How can a small protein grip a surface where oily side chains lie beside a cluster of negative charges? This site, on a VOC family protein from Microbacteriaceae, poses that problem: a binder must cover aromatic rings and methionines while accommodating an acidic loop.

Target sequence: MTSSMWVSITSADLARSAAFYEALGFPVNPDFSDEHGTCFELADNLHLMVVARDFFATMTTKEIADPRTHAQVGLNLTRDSRDEVDAIVEKGIAAGGHEPQPAQDLGFMYSRDLEDPDGNNLGFLCISPAD

Starting minibinder, 94 residues: GFKVEVHANALGLGAPPRYFLKIDGRYYVAEHMKLARRFLKKVLGDDKEAARLVKKAKKEYYNMGVEERRAQLARIEAHADKYIPVTEADVESN

Modelled complex:
Amino acid sequence: MTSSMWVSITSADLARSAAFYEALGFPVNPDFSDEHGTCFELADNLHLMVVARDFFATMTTKEIADPRTHAQVGLNLTRDSRDEVDAIVEKGIAAGGHEPQPAQDLGFMYSRDLEDPDGNNLGFLCISPAD
Amino acid sequence: GFKVEVHANALGLGAPPRYFLKIDGRYYVAEHMKLARRFLKKVLGDDKEAARLVKKAKKEYYNMGVEERRAQLARIEAHADKYIPVTEADVESN
């Protein structure tokens, strides 16, 4: 049995978030989605729950961080190539996301970051051995 | 009739709710509402009642606060070793 990861982030507008993550090519999993949260399949064992912020607040006694003003955990996904990193980041920008910093290119690693419309970070990187 | 209890609760912050079923003293857990409803339809022979039970459980879950969720989880946990996962095979037609 392979472990799976379920990551939860908040959204002020679930429809806007769904449009963004679907534009990146992540399908909705309707079995884990409803009016309070949407599940996106990032990969076979990687699930992203985008949860309405007001509902998420009912699940904890802690204050909920605002991703537009507070750094949180970094989520990073690999892609097979530099071109695939560029392609998905460009789709994100076109869909209403924002690139918060320039691409980082270390030769053996190439990465670009996105923020979704709520400010949640999702980075993309490829790791290629130096030629 | 059957004595049926249906409760929804999340196992993890921000995780989707799972559906905990008690049916005539037997304990089941379904990963999502659709699976819980299909299992209840099969056991009860009544899709309308199955739908009512799972929708009620979902509504109660979304209206609970932190302490209510913790109290319900404690009751579920008291029977943790008895819960049997519902699978797609359990709800498939022949």

Structures and outcomes here come from computation, not measurement. Each candidate is made from the current lead, the best design so far. Target residues are always identified as such; all others belong to the binder.

## Positions 14 and 32

Is G to M at position 14, with H to N at position 32, an upgrade on the starting design? No, it is a large predicted downgrade.

Both positions lie in loops. The G14 backbone hydrogen-bonds to target S8, and H32 rests against target D31 and F32. The candidate cannot be placed reliably on the target, so there are no new contacts to explain the loss.

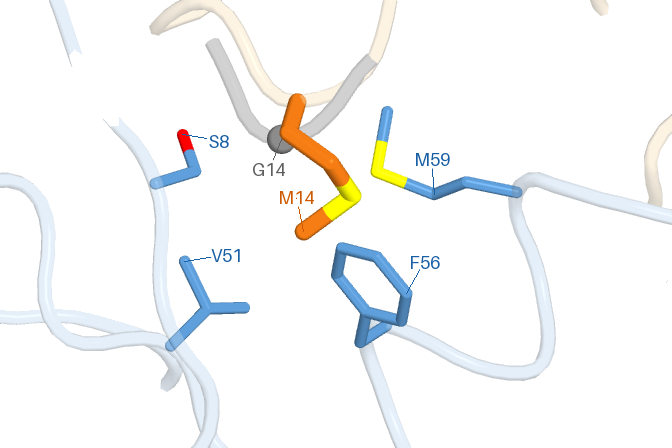
G to M at position 14 near target S8, V51, F56 and M59, with the old residue gray, the new orange and the target blue. Dashes in these pictures mark polar contacts in a single prediction; some don't hold up in repeat predictions, and the text doesn't count them.

## Positions 15 and 78

Does A to L at position 15, with A to K at position 78, help or hurt? It helps predicted binding, and both changes carry forward.

In its loop, A15 only grazes target S8 and M59, whereas the longer leucine settles against target W6. Position 78, in the third helix, makes no lasting contact either way, so covering the tryptophan is the likelier cause.

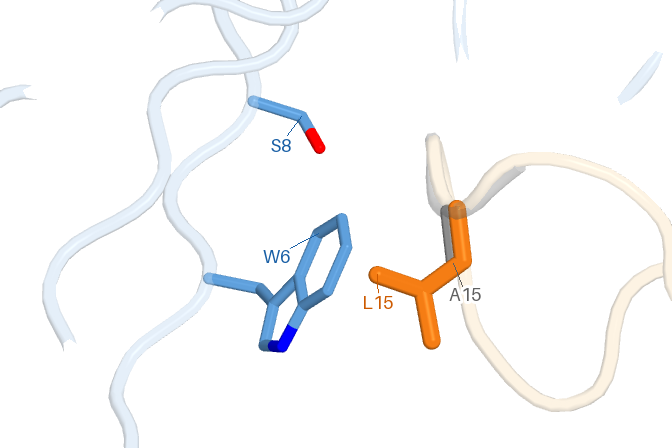
A to L at position 15, with target W6 and S8.

## Positions 32 and 62

How does H to Y at position 32, with Y to D at position 62, fare against the current lead? It fares far better in prediction and becomes the current lead.

Y32 keeps target D31 and F32, perhaps covering them better with its larger ring. In the second helix, D62 trades tyrosine's hydrogen bond to target D34 for one to target H36, still touching target F55. These changes apparently outweigh placing an acid near target E35, though neither can be credited alone.

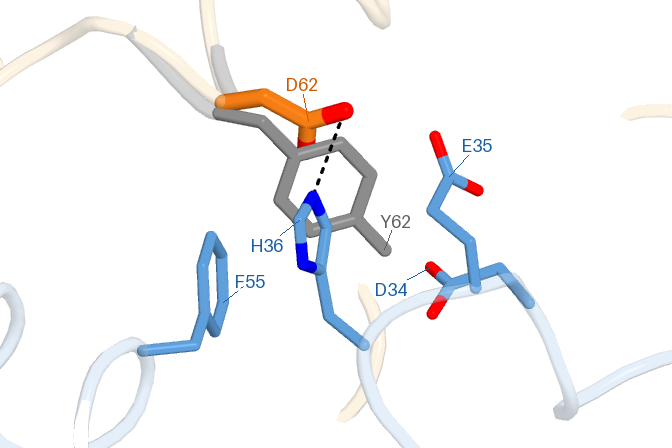
Y to D at position 62, with target D34, E35, H36 and F55.

## Positions 16 and 66

Is P to M at position 16, with V to T at position 66, an upgrade? No, predicted binding falls steeply.

The loop residue P16 touches target W6, F32 and M49; methionine exchanges the tryptophan for target D34. In the third helix, V66 nestles against target M59, T60 and T61, while threonine instead hydrogen-bonds to the target backbone at T58 and T60. New polar bonds seemingly fail to repay the lost packing.

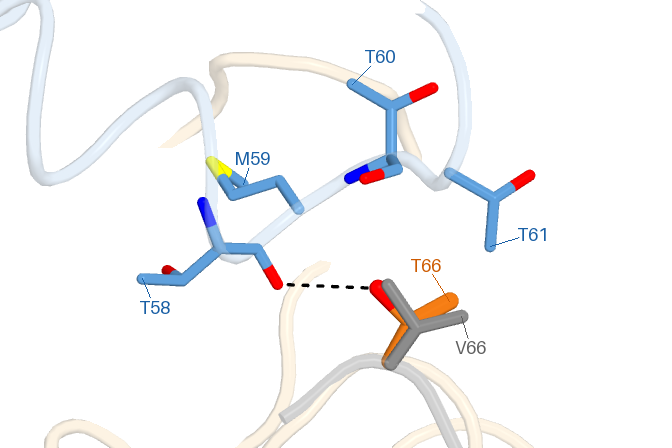
V to T at position 66, with target T58, M59, T60 and T61.

## Positions 13 and 31

Does L to Y at position 13, with E to F at position 31, help or hurt? It hurts modelled binding badly.

The loop residue L13 lies against target F56 and M59; tyrosine swaps the methionine for target T60. F31 only brushes target F32, which glutamate contacts properly. Both rings may fit awkwardly.

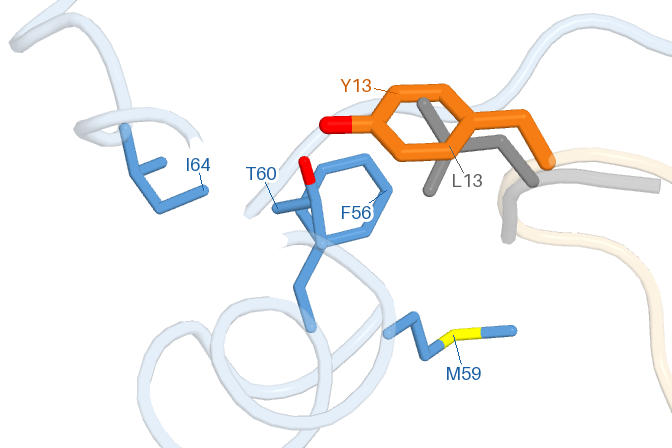
L to Y at position 13, with target F56, M59, T60 and I64.

## Positions 32 and 58

How does Y to Q at position 32, with K to R at position 58, fare? Much worse, by prediction.

From the second helix, K58 forms salt bridges with target D34 and E35; arginine keeps only the first. Q32 retains tyrosine's partners but lacks its ring, and D62 stops packing against target H36. Any of these could contribute.

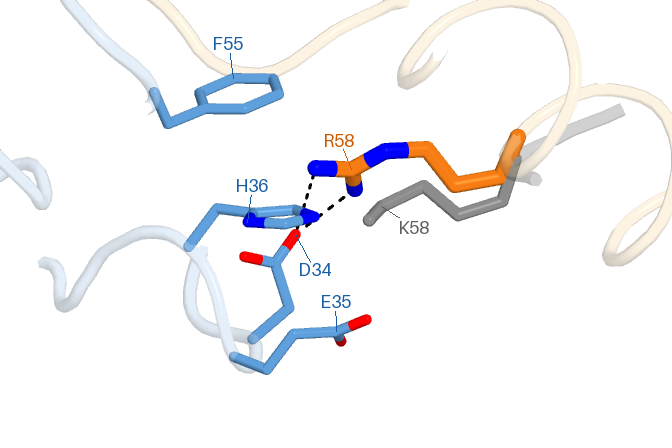
K to R at position 58, with target D34, E35, H36 and F55.

## Positions 16 and 65

Is P to I at position 16, with G to Q at position 65, an upgrade? No, it is a large computed downgrade.

Isoleucine touches target F32 and S33 but gives up target W6 and M49, and G14 loses its bond to target S8, which L13 picks up. Proline's rigid ring may hold this loop in shape. Q65 makes no stable contact where glycine skims target T58.

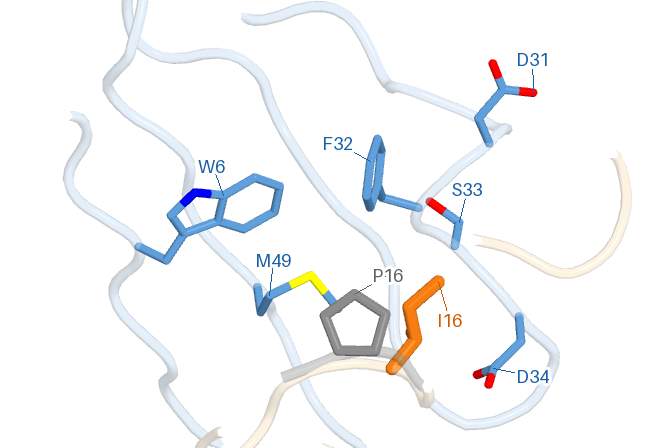
P to I at position 16, with target W6, D31, F32, S33, D34 and M49.

## Positions 31 and 32

Does E to S at position 31, with Y to F at position 32, help or hurt? It is about neutral in prediction, so the current lead stays.

S31 still meets target F32, and the binder's F32 still meets target D31 and F32. This suggests that glutamate's charge and tyrosine's hydroxyl are dispensable.

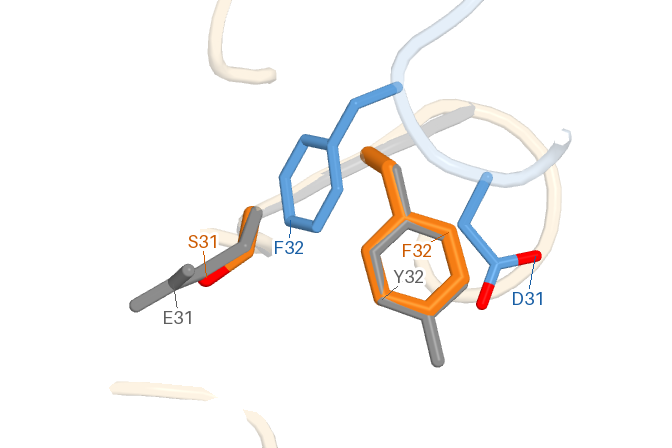
E to S at position 31 and Y to F at position 32, with target D31 and F32.

## Positions 14 and 61

How does G to A at position 14, with Y to L at position 61, fare? Its predicted binding is far worse.

Alanine preserves the bond to target S8 and adds contact with target F56. However, Y61 in the second helix leans on target F55, and leucine loses that hold. R69 also loses its hydrogen bond to the backbone of target T58. The missing ring is a plausible cause, though alanine may also strain the loop.

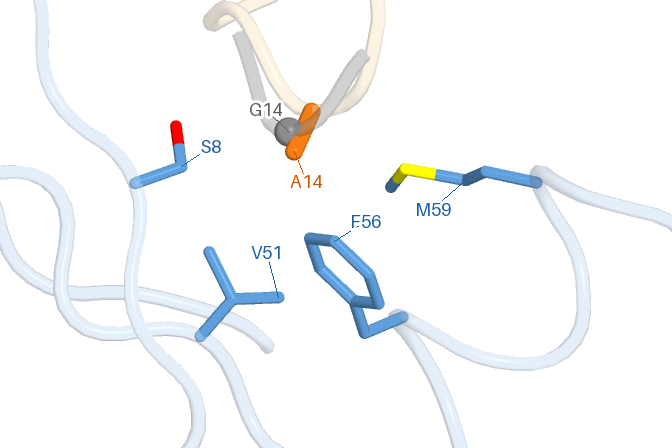
G to A at position 14, with target S8, V51, F56 and M59.

## Positions 31 and 62

Is E to W at position 31, with D to F at position 62, an upgrade? No, the prediction is a major downgrade.

W31 keeps contact with target F32. F62 spreads across target D34, E35, H36 and F55 but cannot make aspartate's hydrogen bond, and K58 loses its salt bridge to target D34. Covering charged groups with an oily ring is probably costly.

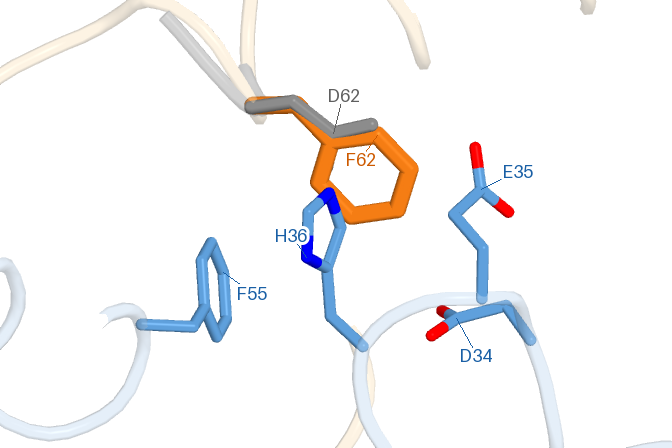
D to F at position 62, with target D34, E35, H36 and F55.

## Positions 31 and 58

Does E to Y at position 31, with K to L at position 58, help or hurt? It hurts predicted binding greatly.

Y31 still touches target F32, but the uncharged leucine forfeits both salt bridges to target D34 and E35 and finds no replacement. As with arginine, losing lysine's double pairing may explain the drop.

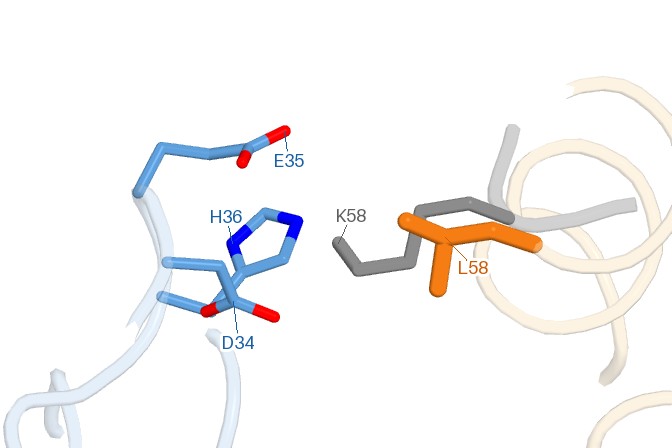
K to L at position 58, with target D34, E35 and H36.

## Positions 3 and 13

How does K to D at position 3, with L to P at position 13, fare? About equally in prediction, and neither change is kept.

Position 3 has no steady target partner either way. Proline keeps target F56 but loses target M59, which R69 now touches. V66 gains a backbone hydrogen bond to target T58, while D62 leaves target F55. Gains and losses may cancel.

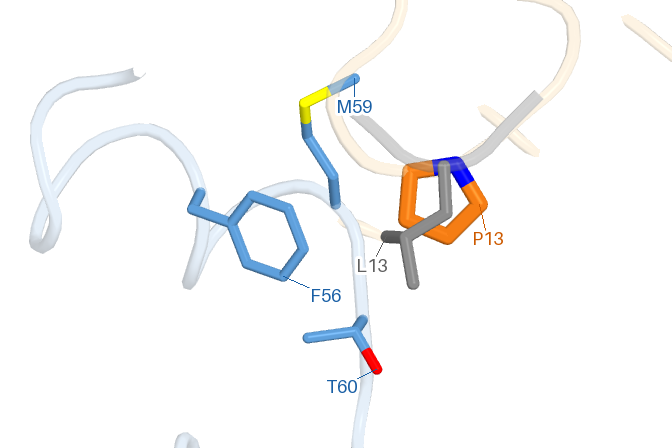
L to P at position 13, with target F56, M59 and T60.

## Positions 14 and 31

Is G to I at position 14, with E to L at position 31, an upgrade? No, modelled binding drops sharply.

L31 keeps target F32, but I14 loses the bond to target S8 and scarcely reaches target M59. Both L15 and P16 leave target W6, with L15 moving to target V51 and M59. The branched isoleucine probably displaces the loop.

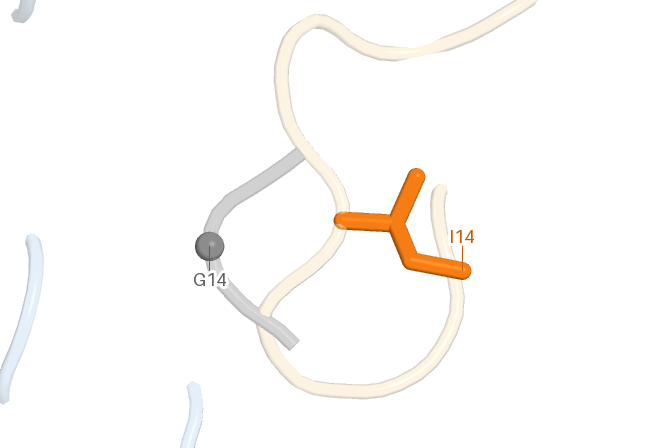
G to I at position 14, with the old binder laid onto the new pose and no target residue close enough to draw.

## Positions 13 and 32

Does L to F at position 13, with Y to E at position 32, help or hurt? It hurts severely in prediction.

F13 adds target T60 to leucine's contacts, but Y61 loses target F55. E32 keeps tyrosine's neighbours while bringing negative charge beside target D31, so repulsion may contribute.

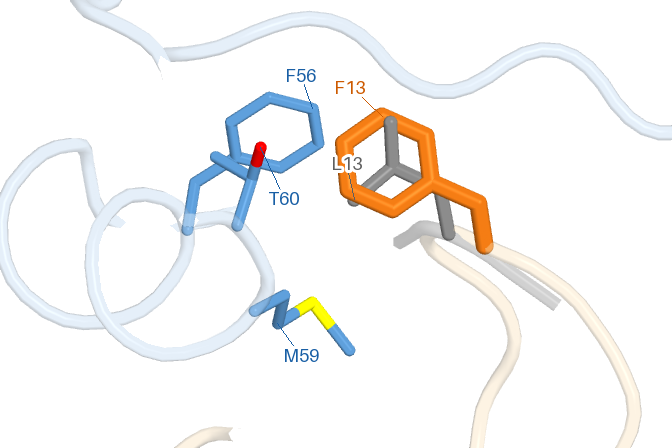
L to F at position 13, with target F56, M59 and T60.

## Positions 15 and 61

How does L to F at position 15, with Y to F at position 61, fare? It is predicted to fare worse.

F15 covers target W6 as leucine does, but F61 hardly meets target F55. Tyrosine's hydroxyl may help position its ring, although the paired changes leave that uncertain.

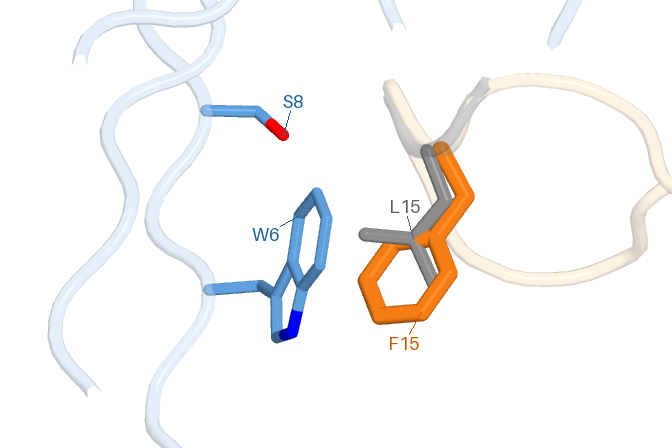
L to F at position 15, with target W6 and S8.

## Positions 32 and 62 again

Is Y to R at position 32, with D to N at position 62, an upgrade? No, it is a large predicted downgrade.

R32 gains a salt bridge to target D31, and N62 replaces the like-charge encounter with target E35 by a hydrogen bond. However, the hydrogen bond to target H36 disappears, and E31 leaves target F32. These mixed contacts do not readily explain so large a loss.

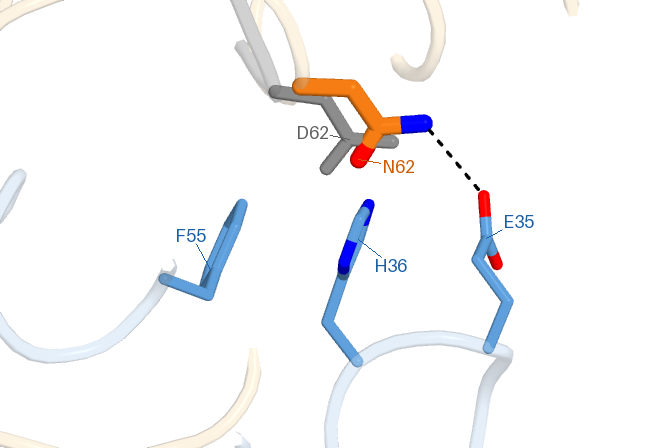
D to N at position 62, with target E35, H36 and F55.

## What this target wants

The best design carries A to L at position 15, H to Y at position 32, Y to D at position 62 and A to K at position 78. Its interface is confidently modelled, and its predicted binding is far better than the start's.

Final sequence: GFKVEVHANALGLGLPPRYFLKIDGRYYVAEYMKLARRFLKKVLGDDKEAARLVKKAKKEYDNMGVEERRAQLARIEKHADKYIPVTEADVESN

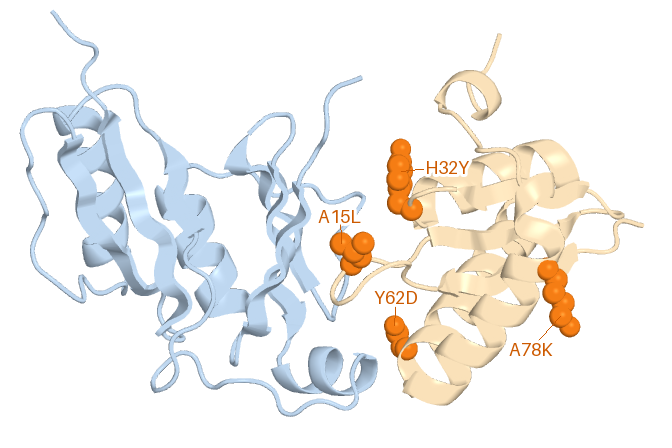
The final complex, with the target pale blue, the binder pale orange and side chains that differ from the start as orange spheres.

Because changes come in pairs, individual preferences are inferences. On the oily patch, the predictions favor a compact nonpolar residue at 13, glycine at 14 for the backbone bond to target S8, and L15 and P16 against target W6. Along the target's helix and adjoining loop, they favor keeping Y61 on target F55, V66 on target M59, T60 and T61, and R69 hydrogen-bonded to target T58.

At the acidic loop, they favor tyrosine or phenylalanine at 32, K58 bridging target D34 and E35, and D62 bonded to target H36. They argue against adding a side chain at 14, replacing P16, putting rings at 13 or 62, placing bulky hydrophobic residues at 31, or trading the ring at 32 for a flexible polar or charged side chain.